A protein surface that mixes hydrocarbon with charge poses two problems for a binder: it must cover the nonpolar side chains closely, and it must compensate any polar groups that it takes out of water. The target here, an ankyrin repeat domain-containing protein from Bacteroidota (possibly a single domain of it), presented such a surface, with methionine, tryptophan, valine and isoleucine lying among lysines and acidic residues on a mostly helical face.

The target sequence was: MMNKKPIKIKHLWEYDVKLLMALGEAIDGNKKIFAWLLNNGYPELAAFAAAVCADAEALKWLLKNGYPHLAVLSDAIDDEDAAIAWLKKHKMKFYLIFADACSVKGEAAMKWLEENNYKVFIILAMKIQEVLRMQAFNHYDYHKMKFK

The starting design, a minibinder of 79 residues, was: MEKTLSQEFFDSLSLREFAVLLMFFDENGADAFDLDSAEDLKELAAKVEGQKEELAKKNGGSDDDESEDAVLDFYLRRQ

All structures and binding outcomes here were predicted in silico, not measured. Each step introduced one or two mutations into the best design so far and was judged against it.

The first step combined L22H and F25Y in the binder's second helix. L22 had rested against target M21, E25 and I33, and F25 against target I33. Predicted binding was greatly reduced, and the model could no longer place the binder with confidence. Both mutations brought polar groups into a largely nonpolar contact, which probably made it more costly to bury, although their effects could not be separated.

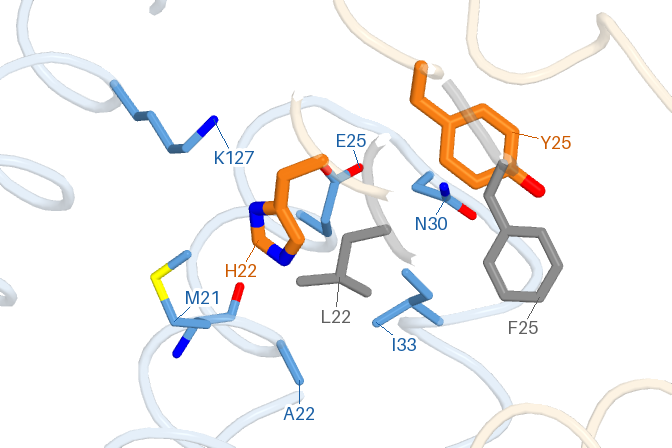
L22H and F25Y are shown with target M21, A22, E25, N30, I33 and K127, with old side chains in gray, new ones in orange and target residues in blue. Dashes in these pictures mark polar contacts in a single prediction; the text counts only contacts that most of the models share.

The second step paired F10W, in the first helix, with F33E, in a loop. F10 had lain against target W36 and made a backbone hydrogen bond to target K18, while F33 had made one to target K32. The variant was far less likely to bind, by the model, and yielded no reliable arrangement of the complex. The larger indole may have been hard to accommodate, or glutamate may have unsettled the loop.

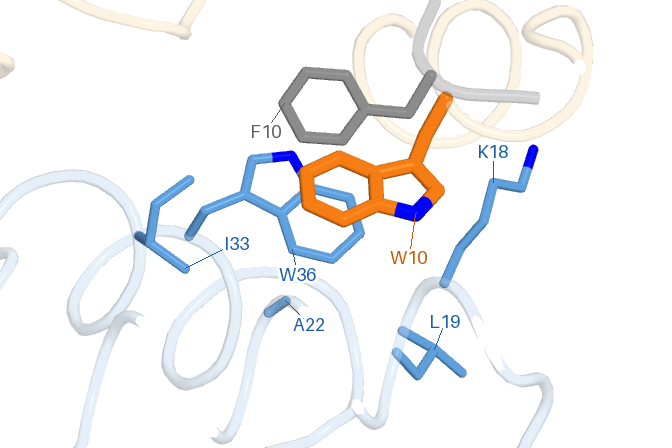
F10W is shown with target K18, L19, A22, I33 and W36.

Next came L15G, at a leucine of the second helix that had touched target V17. Predicted affinity decreased sharply, and the binder's position became uncertain. Glycine has no side chain to pack and is a poor helix former, so the mutation plausibly cost both a hydrophobic contact and some local order.

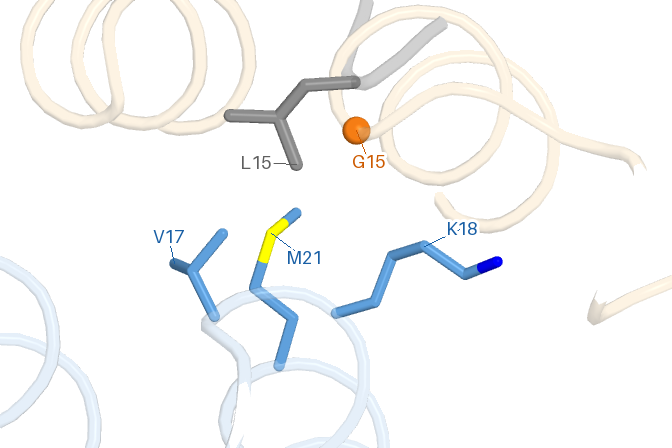
L15G is shown with target V17, K18 and M21.

The fourth step, L35M, replaced a loop leucine that had leaned on target K32. The modelled interaction became much weaker. Methionine only grazed target K32 and I33, and binder A30 lost its packing on that lysine. New contacts from binder F10 to target K18 and L19, and from binder L15 to target K18, did not compensate. Methionine is hydrophobic too, so the loop may have depended on leucine's compact, branched shape.

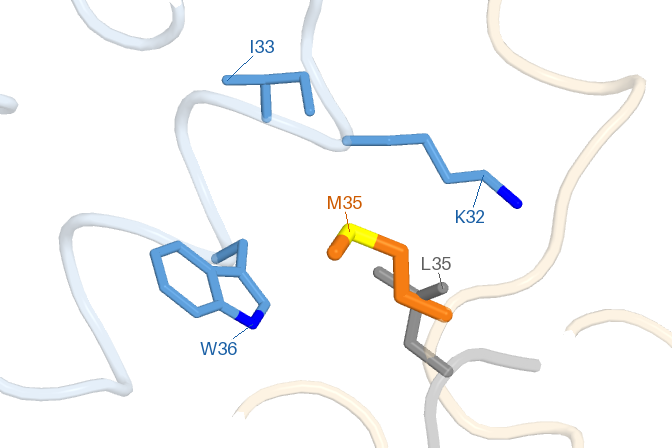
L35M is shown with target K32, I33 and W36.

T4S and L72Q were then introduced together. T4, in a loop near the amino terminus, had hydrogen bonded to target N40. L72, in the fourth helix, had nestled among target V17, M21, K119, V120 and I123. The pair underperformed badly in silico, leaving no dependable structure to inspect. An amide in those nonpolar surroundings was a likely liability, but a contribution from serine could not be excluded.

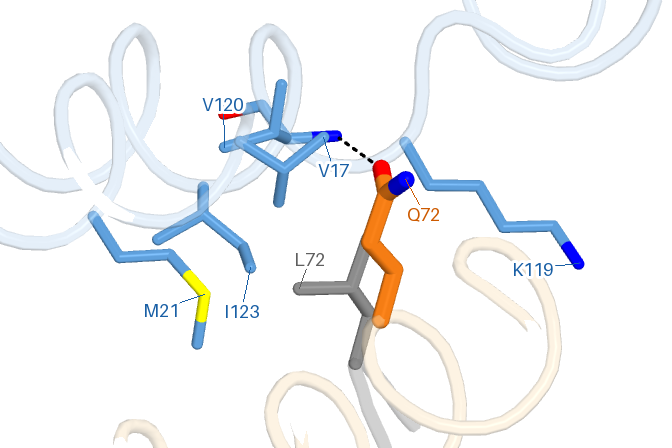
L72Q is shown with target V17, M21, K119, V120 and I123.

The sixth step was Q7A, at a glutamine of the first helix that had lain against target W36. Predicted binding was strongly reduced. Alanine scarcely reached target W36 and N40, and the hydrogen bonds from binder T4 to target N40 and from binder S6 to target W36 disappeared. As with L35M, binder F10 and L15 gained contacts around target K18 while binder A30 lost its packing on target K32. The glutamine seemed to help seat the first helix on the tryptophan.

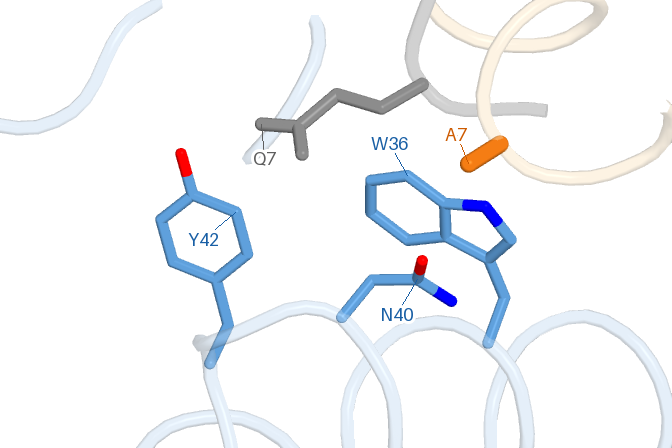
Q7A is shown with target W36, N40 and Y42.

K42A altered a lysine of the third helix that had no persistent contact with the target. Predicted binding was essentially unchanged, and the mutation was not kept. Alanine likewise made no lasting contact, as suited a position outside the interface. The backbone hydrogen bond from binder A30 to target K32 was lost, apparently at little cost.

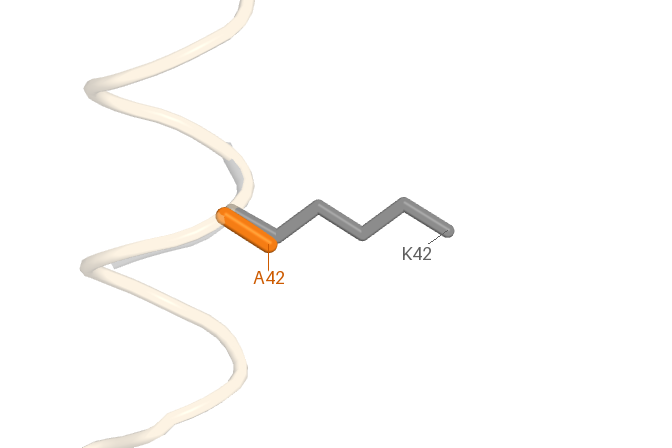
K42A is shown with no target residue near enough to be drawn.

The eighth step combined T4S with L5P. T4 had hydrogen bonded to target N40, whereas L5, in the first helix, had no regular partner on the target. Predicted affinity decreased. Serine preserved the hydrogen bond and proline made no stable contact, yet binder A30 and L35 both lost their hold on target K32. Proline's constrained backbone might have shifted the helix and the binder with it, but neither mutation was tested alone.

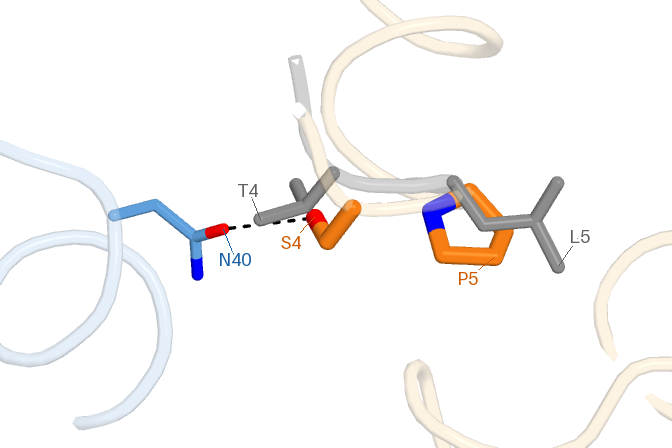
T4S and L5P are shown with target N40.

The ninth step, D26K, changed an aspartate of the second helix that had sat near another carboxylate, that of target E25. The modelled interaction became stronger, and this variant became the best design so far. K26 formed salt bridges with target E25 and D28. Turning a repulsion into an attraction probably outweighed both the new lysine's proximity to target K127 and the loss of the backbone hydrogen bond from binder A30 to target K32.

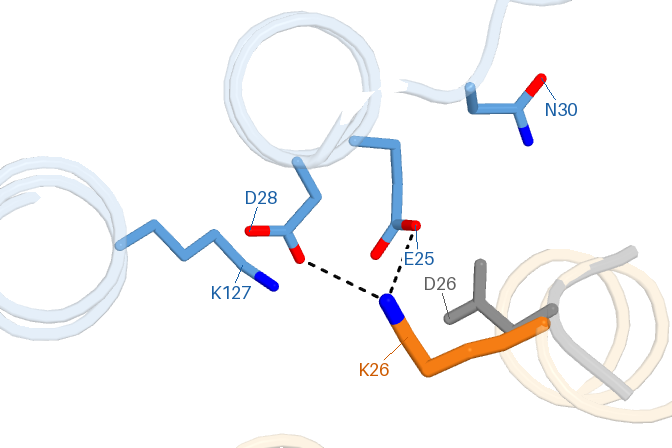
D26K is shown with target E25, D28, N30 and K127.

With D26K carried forward, L35F was made at the loop leucine, which now touched target W36 as well as K32. The variant was much less likely to bind, by the model. Phenylalanine kept the contact with target K32 but not W36. The hydrogen bonds of binder T4 and S6 were lost, as was the salt bridge from binder K26 to target E25, while binder F10 and L15 again gained packing around target K18. Together with L35M, this suggested that a differently shaped side chain here could disturb the seating of the whole binder.

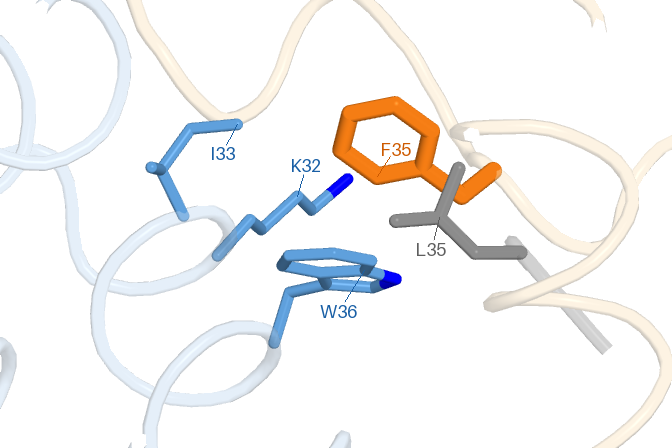
L35F is shown with target K32, I33 and W36.

The eleventh step joined K26H with L72F. K26 had paired with target E25 and D28, and L72 had occupied the patch formed by target V17, M21, K119, V120 and I123. Predicted affinity decreased steeply. Histidine made only glancing contact with target E25. Phenylalanine reached the same residues as leucine, but binder E68 and D73 lost their packing on target V17 and K119, respectively. The loss of the salt bridges with a shorter, mostly neutral histidine, the bulk of the phenyl ring, or both could have been responsible.

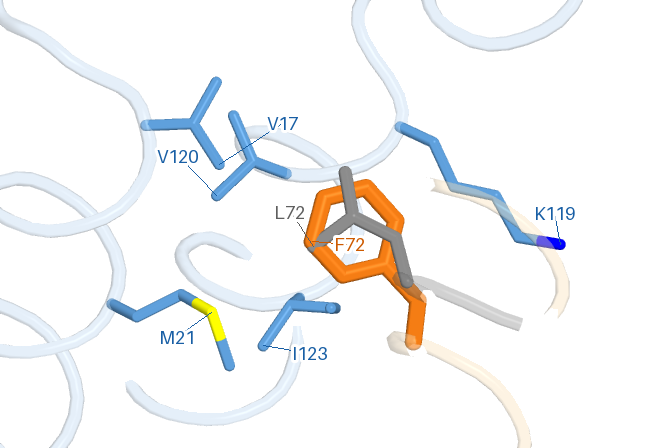
L72F is shown with target V17, M21, K119, V120 and I123.

Q7A was then tried in the design carrying D26K, where the glutamine still rested on target W36. It underperformed by a wide margin in silico. Alanine again merely brushed target W36 and N40, but this time no other contacts were lost. That strengthened the inference that the glutamine's own packing mattered.

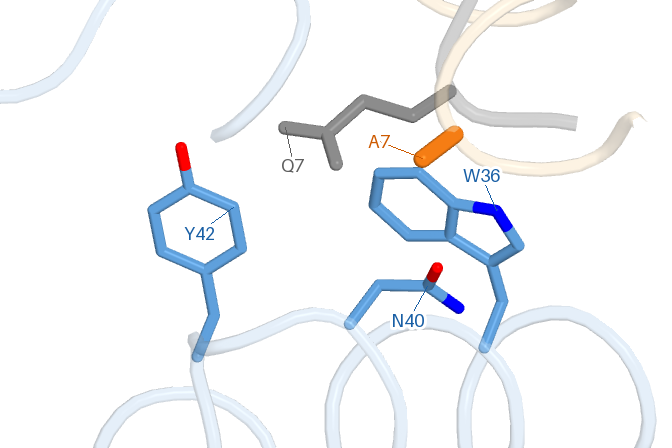
Q7A is shown with target W36, N40 and Y42.

The thirteenth step, D69S, replaced an aspartate of the fourth helix that had formed a salt bridge with target K119. The modelled interaction was about as strong as before, and aspartate was retained. Serine hydrogen bonded to the same lysine. A neutral partner may have sufficed because binder D73 still supplied a countercharge.

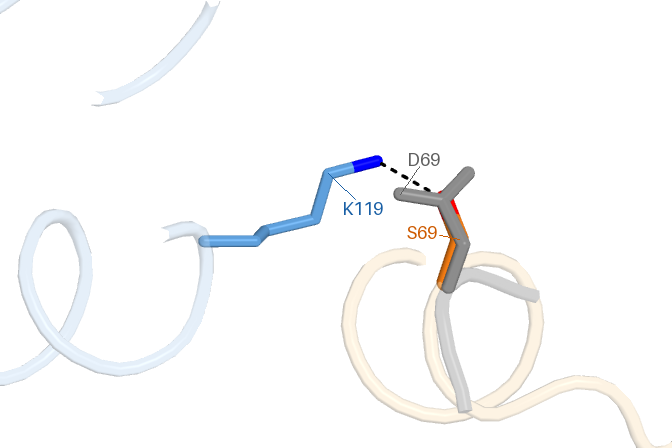
D69S is shown with target K119.

M23L, in the second helix, was next combined with D63P, in a loop. Neither original residue had consistently touched the target. Predicted binding was improved, and both mutations joined D26K in the best design so far. The new residues also lacked lasting contacts, so the interface offered no direct explanation. Leucine might have improved the binder's internal packing, or proline might have stiffened the loop, but neither could be credited individually.

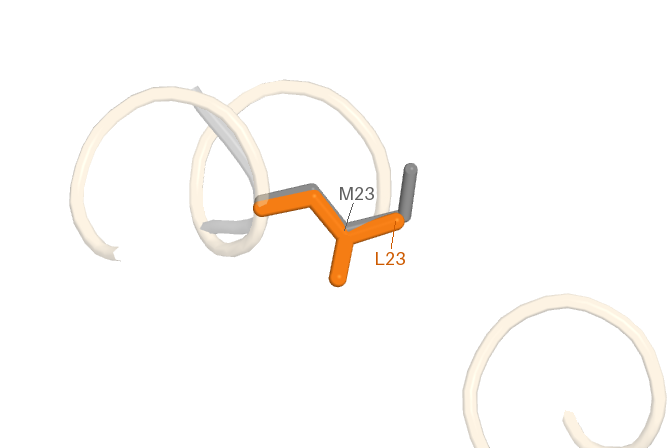
M23L is shown with no target residue near enough to be drawn.

The fifteenth step, D31E, lengthened a loop residue that had lightly touched target K32. Predicted affinity stayed about level, and the mutation was set aside. Glutamate skimmed target K31 and K32 without forming a salt bridge. Such loose proximity of opposite charges was probably worth little.

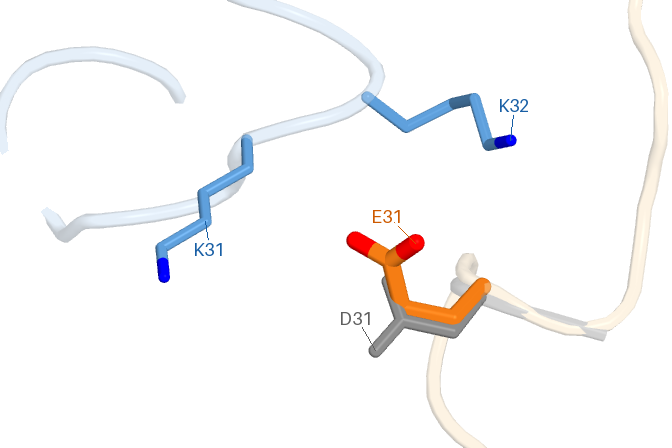
D31E is shown with target K31 and K32.

F10Y and F18E were then made together. F10 had packed against target W36, with a backbone hydrogen bond to target K18, and F18, in the second helix, had covered target K18 and M21. The modelled interaction became far weaker. Tyrosine kept the old contacts and added target I33, whereas glutamate touched target K18 but no longer M21. Elsewhere, binder Y75 switched its hydrogen bond from target E25 to K127, and binder Q7 lost one to the backbone of target N40, although binder L15 and D69 gained some packing. Exchanging an aromatic ring for a charge beside the target methionine was a plausible cause, but the tyrosine could also have contributed.

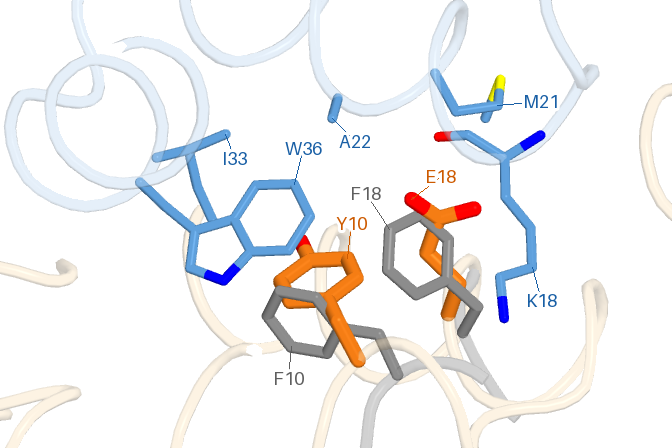
F10Y and F18E are shown with target K18, M21, A22, I33 and W36.

The seventeenth step made L72Y alone, at the leucine lying among target V17, M21, K119, V120 and I123. Predicted binding was reduced. Tyrosine kept most of those neighbors but lost target V17. Binder F18 and D73 also stopped packing on target M21 and K119, respectively, while binder Y75 gained packing on target K127. The patch seemed to suit a compact aliphatic side chain, a reading consistent with the paired mutations that had placed glutamine or phenylalanine there.

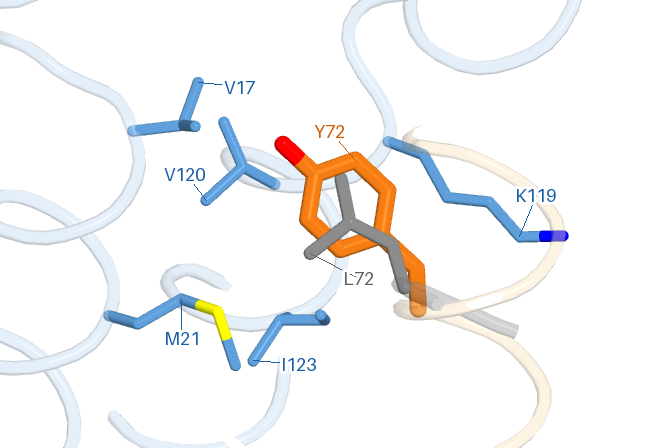
L72Y is shown with target V17, M21, K119, V120 and I123.

The best design overall therefore carried M23L, D26K and D63P. It far outperformed the starting design in silico, and its interface was predicted with confidence.

Its sequence was: MEKTLSQEFFDSLSLREFAVLLLFFKENGADAFDLDSAEDLKELAAKVEGQKEELAKKNGGSPDDESEDAVLDFYLRRQ

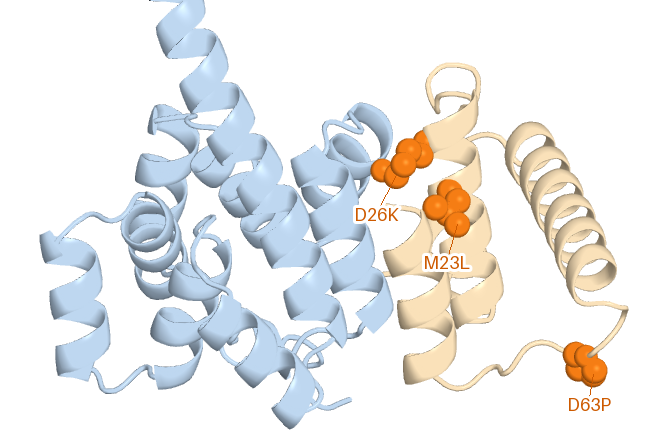
The whole final complex is shown with the target in pale blue, the binder in pale orange and the side chains that differ from the start as orange spheres.

Against this target, the predictions favored closely fitted nonpolar contacts with complementary charge beside them. Single mutations supported binder leucines at position 15 against target V17, at 35 against target K32 and W36, and at 72 in the patch around target M21, V120 and I123. They also supported glutamine at binder position 7, long enough to lie on target W36, and lysine at 26, facing target E25 and D28. Paired mutations argued less directly for keeping binder F10, F18, L22, F25 and F33 nonpolar, and for taking binder L23 and P63 together. Binder positions 31, 42 and 69 tolerated the substitutions tried.

The predictions disfavored an acid at binder position 26, truncation at 7 or 15, and methionine or phenylalanine at 35. Variants with aromatic rings at 72, polar groups in the hydrophobic contacts or proline at the start of the first helix also lost ground, though mostly in combination with other mutations. What the model favored was preserving the size and shape of the packing side chains while offering a positive charge to the target's acidic pair.